User: The target is the arginine repressor from an unclassified Ligilactobacillus.

Target sequence: MKKNQRQELIRHLIEQNHVRTQKQLLQLMTKRGVTVTQGTISNDLREMGVVKEKLADGTSTYVSAKGRQGQPRADIMDLILTITQVEFLCVIKTAPQDADLLGVLLDESSFPEVIGTLAGYDTVVVISQSRTAATHLIQRLQPAS

Starting minibinder: SKREEAIKKFKKDLKKAFKDNPGKAERFARILDKLIEYMSKEDSKKLYKFLKEQVEKGEISSEDIGYLMIGLEEILKEQ

Co-folded model of the target and the binder:
């Protein structure tokens, strides 16, 4: 597998999964039929600008440099009462009747972590492209750490 | 498996929670099965399309999807 293809696979796996260690990444790549050394993975992560970010629960995950860009608008953050991550979804609670506005603002912000939103009365369900993307979105939407 | 048993228990709890609307309980159980299927396949685009279709048809609300997902998250933690 060429370096470009390998690094794009790594980016995909990190964005689709909650990868906490290089060993976990190696295991995911092996399941996809790709055999690499841990040293190769370490060099790839460095070249890609991938870093570990600490989550609110004290665990860490790999995130791409793209996932660290951008701050959400203050009006988006003001609408959010709670966020709960479930796999690659985020369940967001709002005040009554604020969910439609939040859904529109999330769609207009073009977050790369967001595939789509489902706004109700007081709930927005956000579908992210991966568990890592969902985790990163939550960190961007909850700046208090 | 423990997961399958926990899912069966959650479906039974749905029947109790919506005993005044058994059709809703059955509908939510079917949607839960699809959620689990698409999550296990890691196919977020198909999951979004499926959920969007269910909301547009009036089969489930975003509030109720949130309820199902949080309940499912508790089941997945017991692994």
């Amino acid at each position: 597998m060429k370096k470009n293809q390998r690094q794009e696979l790594i980016r995909h796996l990190i964005e689709q999964n909650h990868v906490r260690t290089q060993k976990q990444l190696l295991q995911l790549m092996t399941k996809r039929g790709v055999t690499v050394t841990q040293g190769t993975i370490s060099n790839d992560l460095r070249e890609m600008g991938v870093v570990k970010e600490k989550l609110a629960d004290g665990t860490s995950t790999y995130v791409s440099a793209k996932g660290r860009q951008g701050q959400p608008r203050a009006d988006i953050m003001d609408l959010i009462l709670t966020i709960t991550q479930v796999e690659f979804l985020c369940v967001i609670k709002t005040a009554p009747q604020d969910a439609d506005l939040l859904g529109v603002l999330l769609d207009e912000s073009s977050f790369p972590e967001v595939i789509g939103t489902l706004a109700g009365y007081d709930t927005v369900v956000v579908i992210s492209q991966s568990r890592t993307a969902a985790t990163h979105l939550i960190q961007r939407l909850q700046p208090a750490s | 498996s423990k997961r399958e048993e926990a899912i069966k228990k959650f479906k039974k709890d749905l029947k109790k929670a919506f005993k005044d609307n058994p059709g809703k309980a059955e509908r939510f159980a079917r949607i839960l099965d699809k959620l689990i299927e698409y999550m296990s396949k890691e196919d977020s685009k198909k999951l979004y399309k499926f959920l969007k279709e269910q909301v547009e048809k009036g089969e489930i609300s975003s509030e109720d999807i949130g309820y199902l997902m949080i309940g499912l998250e508790e089941i997945l933690k017991e692994q």

Model: Every structure and change in binding discussed here is computed, and none is confirmed by measurement.

User: What happens when the binder takes Ser44 to Arg, Ser62 to Gly, Glu63 to Asp and Met69 to Leu?

Model: The variant ranks far lower. It has no reliable pose, so only the old contacts are known. Ser44 rests against the target's Phe88 and Gln129, and Met69 against its Val86 and Leu89. Ser62 hydrogen-bonds to the target backbone at Leu118, and Glu63 does so from Tyr121 to Thr123. With all these sites altered, no single replacement can be blamed.

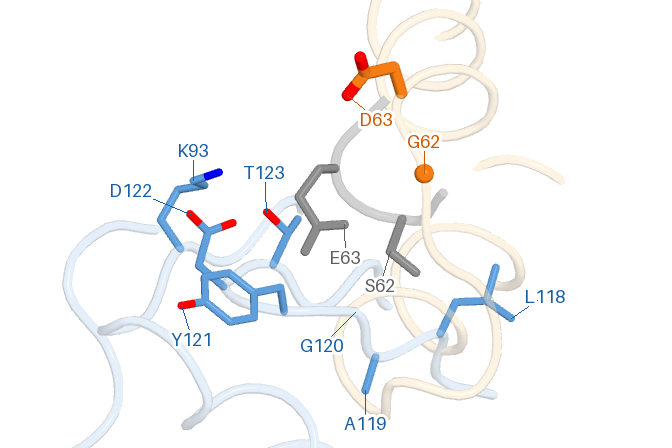
Glu63 to Asp and Ser62 to Gly are overlaid on the parent pose near target Leu118 to Thr123, with old side chains gray, new ones orange and target residues blue. These views use one predicted model apiece and draw its polar contacts as dashes; the discussion ignores those that don't recur across predictions.

User: What about Asp43 to Leu, Lys52 to Ala, Glu63 to Asp and Glu73 to Arg?

Model: The calculation strongly disfavors this set, again without settling on a pose. In the parent sequence, Asp43 grazes the target's Phe88, Lys52 lies against its Leu118 and Glu73 against its Val86. Both rounds so far include Asp63, but neither tests it alone.

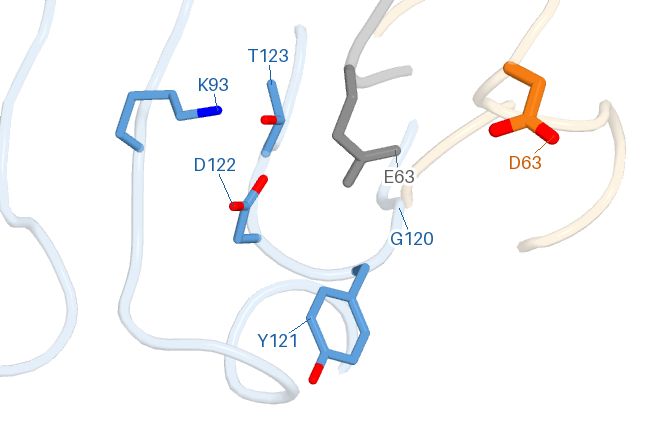
Glu63 to Asp is overlaid on the parent pose beside target Gly120 to Thr123.

User: And Gly66 to Tyr alone?

Model: It ranks about the same, and the parent sequence stays. Glycine, in binder helix 4, hardly reaches the target's Val91 and Val125. Tyrosine lies against target Val91 and Lys93, and binder Ser62 gains contact with target Thr123. The ring fits, but brings no predicted benefit.

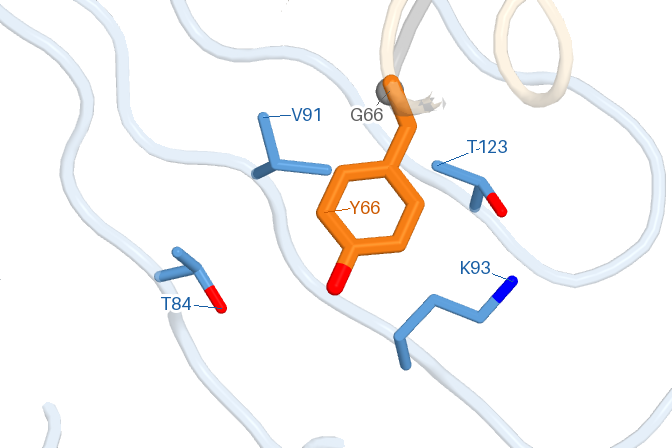
Gly66 to Tyr is shown with target Thr84, Val91, Lys93 and Thr123.

User: How does Leu47 to Asp fare?

Model: It is expected to be a much weaker binder, and no dependable pose emerges. Leu47, in helix 3, nestles against the target's Phe88 and Leu89. Aspartate would put a charge against these hydrophobic side chains, probably at a high cost in lost hydration.

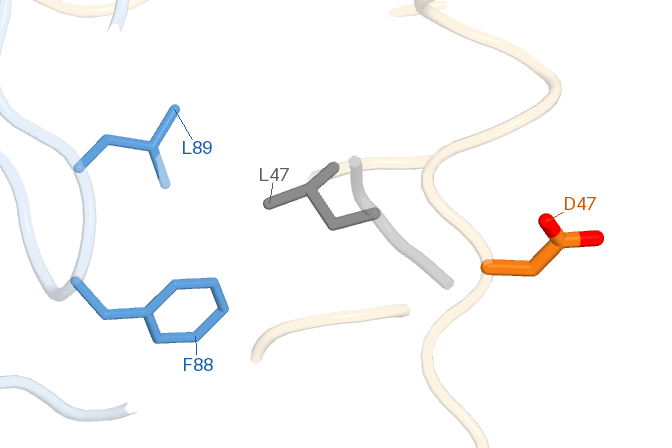
Leu47 to Asp is overlaid on the parent pose beside target Phe88 and Leu89.

User: What does Met69 to Ala do?

Model: It comes out ahead in the prediction and becomes the parent sequence. Methionine touches the target's Val86 and Leu89, while alanine keeps only Val86. Target Leu89 now meets binder Met39 instead of Leu47. A smaller side chain may let the helices settle more comfortably against this strand.

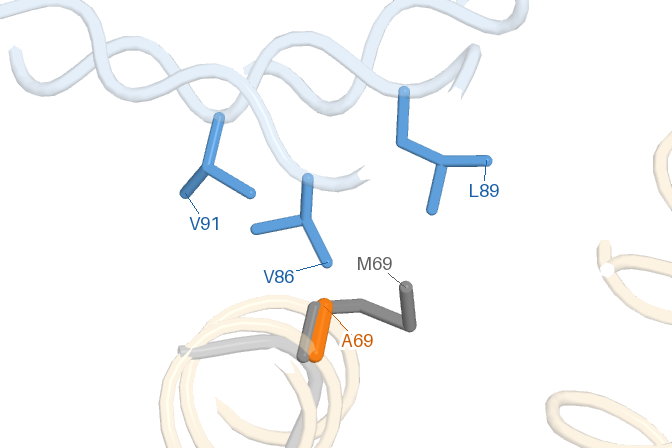
Met69 to Ala is shown with target Val86, Leu89 and Val91.

User: Next is Met39 to Ile, Asp43 to Phe, Ser62 to Met and Ile65 to Met.

Model: This round falls far behind in the prediction, with no trustworthy pose. In the parent sequence, Met39 covers the target from Val86 to Leu89 and Asp43 skims its Phe88. Ser62 bonds to the backbone of target Leu118, and Ile65 sits against target Val125. Methionine at 62 cannot make serine's side-chain hydrogen bond, but that is only one possible cause.

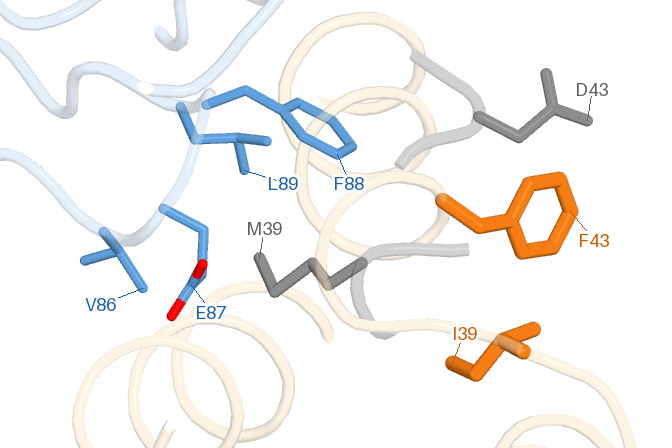
Met39 to Ile and Asp43 to Phe are overlaid on the parent pose near target Val86 to Leu89.

User: What about Asp43 to Glu, Ser44 to Pro, Glu63 to Asp and Glu73 to Gln?

Model: The set is expected to enhance affinity, and all four replacements enter the parent sequence. Glu43 still only brushes the target's Phe88. Pro44 gives up serine's hydrogen bonds to the target backbone at Ser128 and Gln129, but fits against Phe88, Ile115 and Gln129.

Asp63 keeps the backbone bonds to target Tyr121, Asp122 and Thr123 and adds a bond to the Thr123 side chain, although it remains near the like charge of Asp122. Gln73 stays against target Val86 and gains a bond to the Gln85 backbone. Elsewhere, binder Ser62 trades its bond to target Leu118 for packing against Leu118 and Ala119, and Ala69 eases away from target Val86. The credit belongs to the group, though Asp63 is evidently acceptable in this setting.

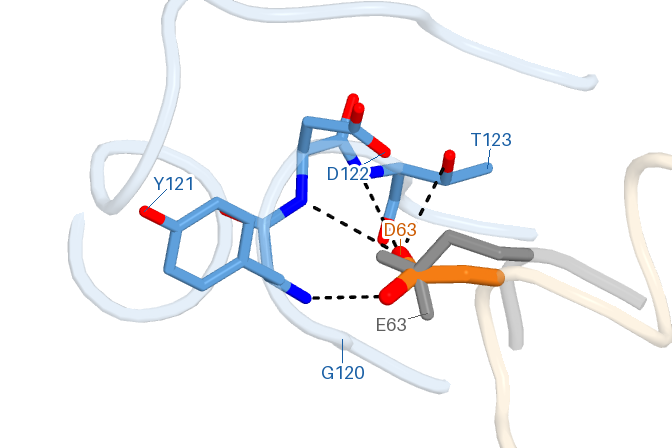
Glu63 to Asp is shown with target Gly120, Tyr121, Asp122 and Thr123.

User: What follows from Pro44 to Val?

Model: Predicted affinity is sharply reduced, and the pose becomes uncertain. Proline sits at the start of helix 3, against the target's Phe88, Ile115 and Gln129. Valine is similar in size and also nonpolar, so proline's ring shape or its restraint on the backbone may be what matters.

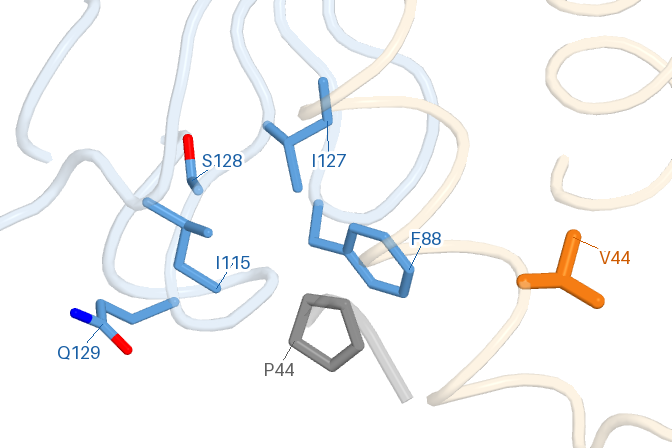
Pro44 to Val is overlaid on the parent pose near target Phe88, Ile115 and Gln129.

User: And Gly66 to Ile?

Model: It ranks far lower. Isoleucine presses against the target's Thr123 and Val125, which glycine scarcely reaches. Binder Tyr48, Lys52 and Ser62 all lose contact with target Leu118, while Ile65 gains it. Since tyrosine is tolerated here, size alone is an unlikely cause. Branching close to the backbone may wedge the binder out of place.

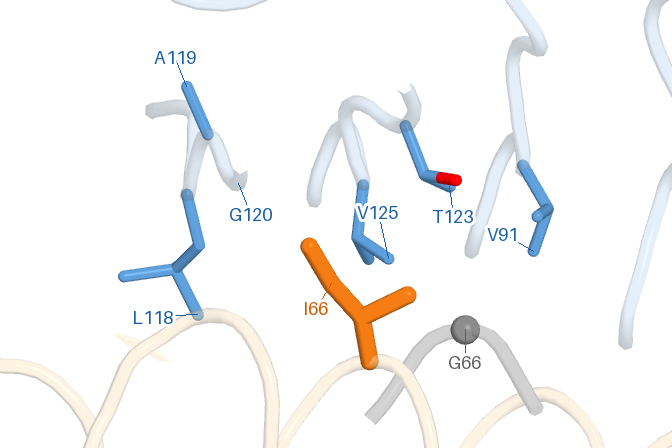
Gly66 to Ile is shown with target Val91, Leu118, Thr123 and Val125.

User: How about Pro44 to Ala?

Model: The calculation heavily disfavors it and finds no convincing pose. Alanine suits helices, but offers less surface to the target's Phe88 and Ile115 and lacks proline's rigidity. Together with valine, this suggests that being small and nonpolar is not enough here.

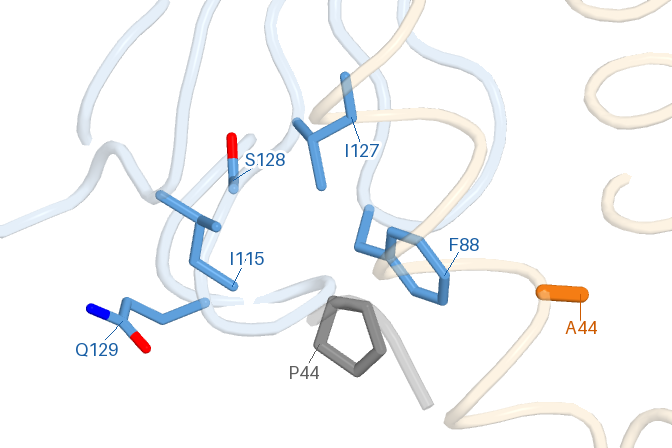
Pro44 to Ala is overlaid on the parent pose near target Phe88, Ile115 and Gln129.

User: What does Gly66 to Glu give?

Model: An expected weaker binder. Unlike glycine, glutamate reaches well onto the target's Val91 and forms a salt bridge with its Lys93, but binder Ile70 loses its contact with Val91. The ion pair may not repay that loss and the cost of placing a charge beside a hydrophobic patch.

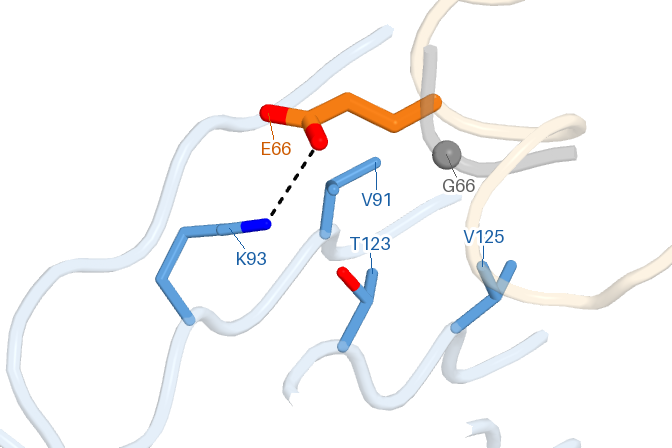
Gly66 to Glu is shown with target Val91, Lys93, Thr123 and Val125.

User: And Leu76 to Val?

Model: It comes out behind in the prediction. Leucine, late in helix 4, touches the target's Glu87, and valine touches both Val86 and Glu87. Binder Arg3 gains a salt bridge to Glu87, and Ala69 meets target Val91. At the helix's other end, however, Ser62 loses target Leu118 and Ala119, and Asp63 loses target Gly120. The shorter side chain may tilt the helix away from that loop.

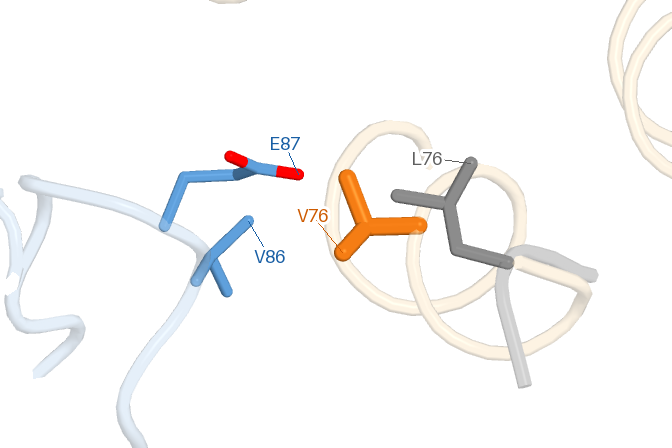
Leu76 to Val is shown with target Val86 and Glu87.

User: What about Asp13 to Glu, Met39 to Ile, Tyr48 to Phe and Ile70 to Leu?

Model: The ranking is essentially unchanged, so the parent sequence stands. Position 13 has no lasting target contact either way. Ile39 keeps the target's Glu87, Phe88 and Leu89, and Leu70 keeps its Thr84 and Val91. Phe48 retains tyrosine's seat on target Ile115, Gly116, Leu118 and Ile127 and adds Thr117, suggesting that the ring matters more than the hydroxyl.

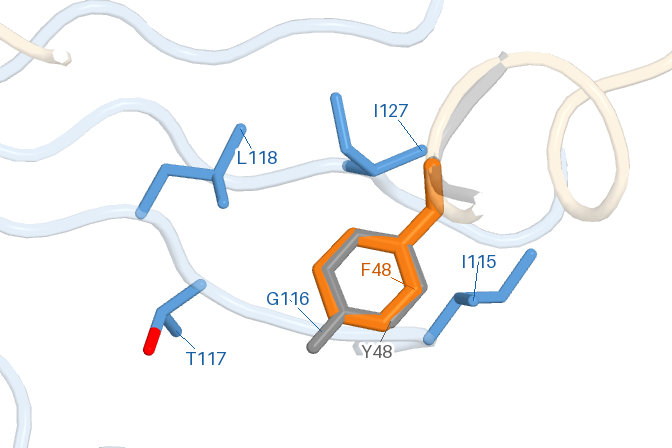
Tyr48 to Phe is shown with target Ile115 to Leu118 and Ile127.

User: Now Leu35 to Tyr, Lys45 to Leu, Ser62 to Ile and Ala69 to Val?

Model: This combination is disfavored by the calculation. Tyr35 meets the target's Leu89 more fully, and Val69 its Val86, while Leu45 loosens lysine's contact with target Ile115. Ile62 spreads over target Leu118 to Gly120 and Val125, but lacks serine's bond to the Ala119 backbone. Binder Leu51 also loses target Leu118, and Asp63 no longer packs against target Gly120 and Tyr121. Extra bulk may displace that loop contact, though no replacement is isolated.

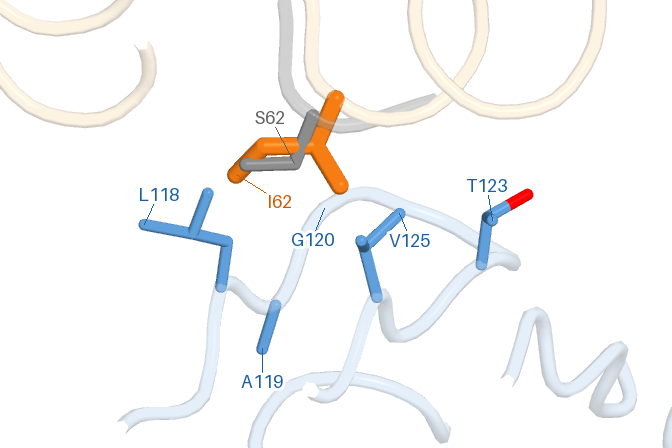
Ser62 to Ile is shown with target Leu118, Ala119, Gly120, Thr123 and Val125.

User: What does Lys52 to Ala do by itself?

Model: The prediction puts it level with the parent sequence, which is kept. Lysine leans on the target's Leu118 and alanine all but leaves it, while binder Met39 picks up target Val86. The lysine contact appears dispensable, perhaps because binder Tyr48 and Leu51 also cover Leu118.

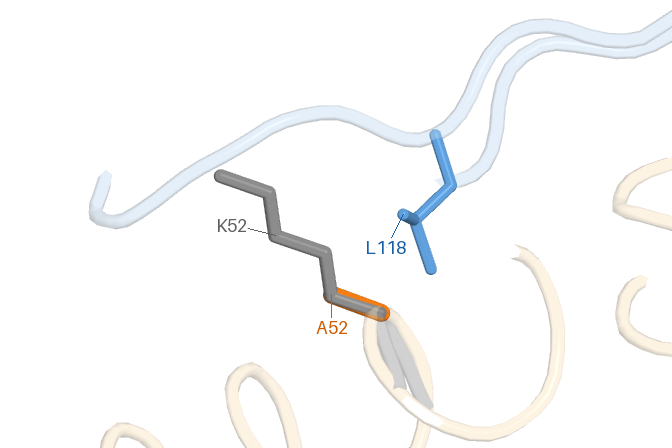
Lys52 to Ala is shown with target Leu118.

User: And Glu42 to Asp, Glu43 to Ile, Ala69 to Gln and Gln73 to Ala?

Model: These are expected to reduce affinity greatly, and the binder shifts on the target. Loop positions 42 and 43 remain at the fringe of the target's Phe88. Gln69 pushes against target Val91, while Ala73 loses the bond to the Gln85 backbone and most of the contact with Val86. Binder Ser62, Asp63 and Ile70 lose packing against target Leu118, Thr123 and Val91, respectively. Crowding at 69 and the missing bond at 73 are both plausible causes.

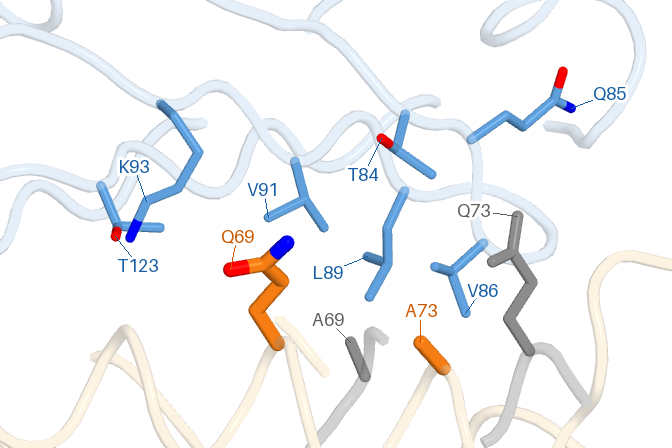
Ala69 to Gln and Gln73 to Ala are shown with target Gln85, Val86, Leu89 and Val91.

User: What about Met39 to Ile, Glu43 to Asp, Lys45 to Ile and Ile70 to Leu?

Model: The calculation shows no clear preference, and nothing is carried forward. Ile39 and Leu70 again preserve their positions' contacts, and Asp43 stays at the edge of the target's Phe88. Ile45 has only slight contact with target Ile115, so lysine's closer fit there seems inessential.

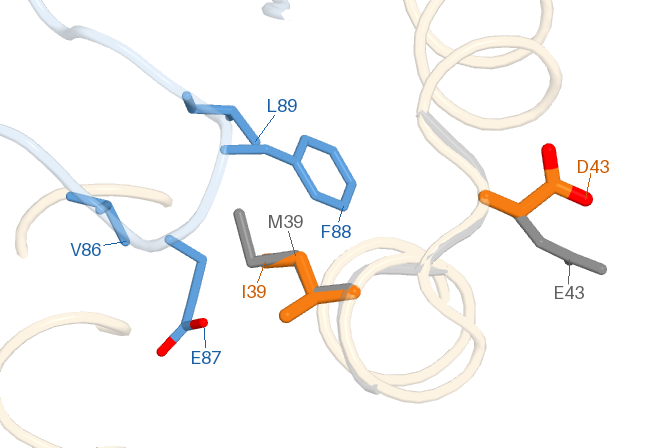
Met39 to Ile and Glu43 to Asp are shown with target Val86 to Leu89.

User: And Ile70 to Val?

Model: It ranks alongside the parent sequence, which remains in place. Valine is a carbon shorter but still meets the target's Thr84 and Val91. This patch seems to accept aliphatic side chains of several shapes.

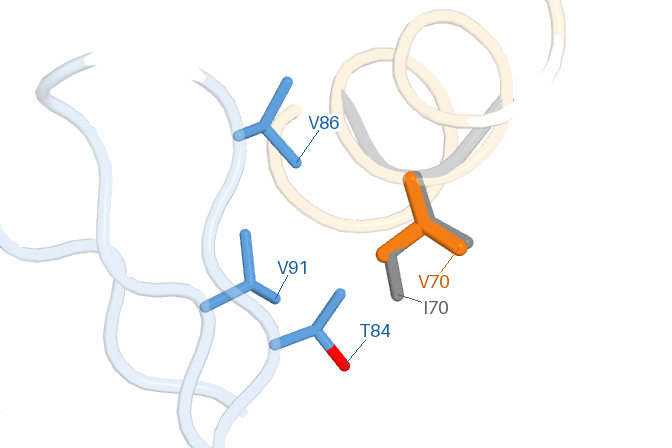
Ile70 to Val is shown with target Thr84, Val86 and Val91.

User: How does Pro44 to Trp fare?

Model: It ranks lower, though by less than valine or alanine. Tryptophan touches the same target residues as proline, Phe88, Ile115 and Gln129, so the contacts do not explain the drop. Its broad ring may preserve the packing while lacking proline's backbone restraint.

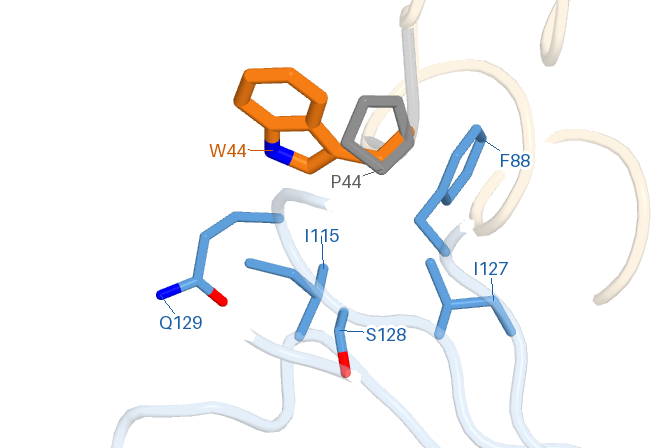
Pro44 to Trp is shown with target Phe88, Ile115 and Gln129.

User: Which design is best overall, and what does this target want?

Model: The best carries Asp43 to Glu, Ser44 to Pro, Glu63 to Asp, Met69 to Ala and Glu73 to Gln. It ranks far higher than the start, with a confidently predicted interface.

Final sequence: SKREEAIKKFKKDLKKAFKDNPGKAERFARILDKLIEYMSKEEPKKLYKFLKEQVEKGEISSDDIGYLAIGLQEILKEQ

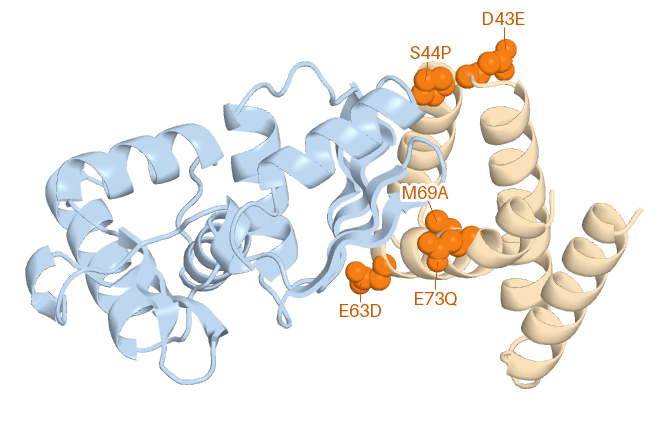
The final complex has the target in pale blue and the binder in pale orange, with side chains that differ from the start as orange spheres.

The predictions favor a binder that covers the target's hydrophobic strands and hydrogen-bonds to exposed backbone at their edges. Around target Phe88 and Ile115, they favor proline at binder position 44, leucine at 47 and methionine or isoleucine at 39. An aromatic ring at 48, beside Leu51, covers target Leu118. Ile65 meets target Val125, an aliphatic residue at 70 meets Val91, and leucine is preferred to valine at 76.

The favored polar contacts come from binder Ser62 and Asp63, at target Ala119 to Thr123, and from Gln73, at target Gln85, although none is tested alone. Position 69 does best with alanine and 66 needs no more than glycine, while 45 and 52 appear forgiving.

The predictions argue against a negative charge at 47, isoleucine or glutamate at 66, and trading Pro44 for valine, alanine or tryptophan. Added contacts, even salt bridges, tend to be disfavored when they come at the expense of the binder's hold on target Leu118, Val91 or the Gly120 loop.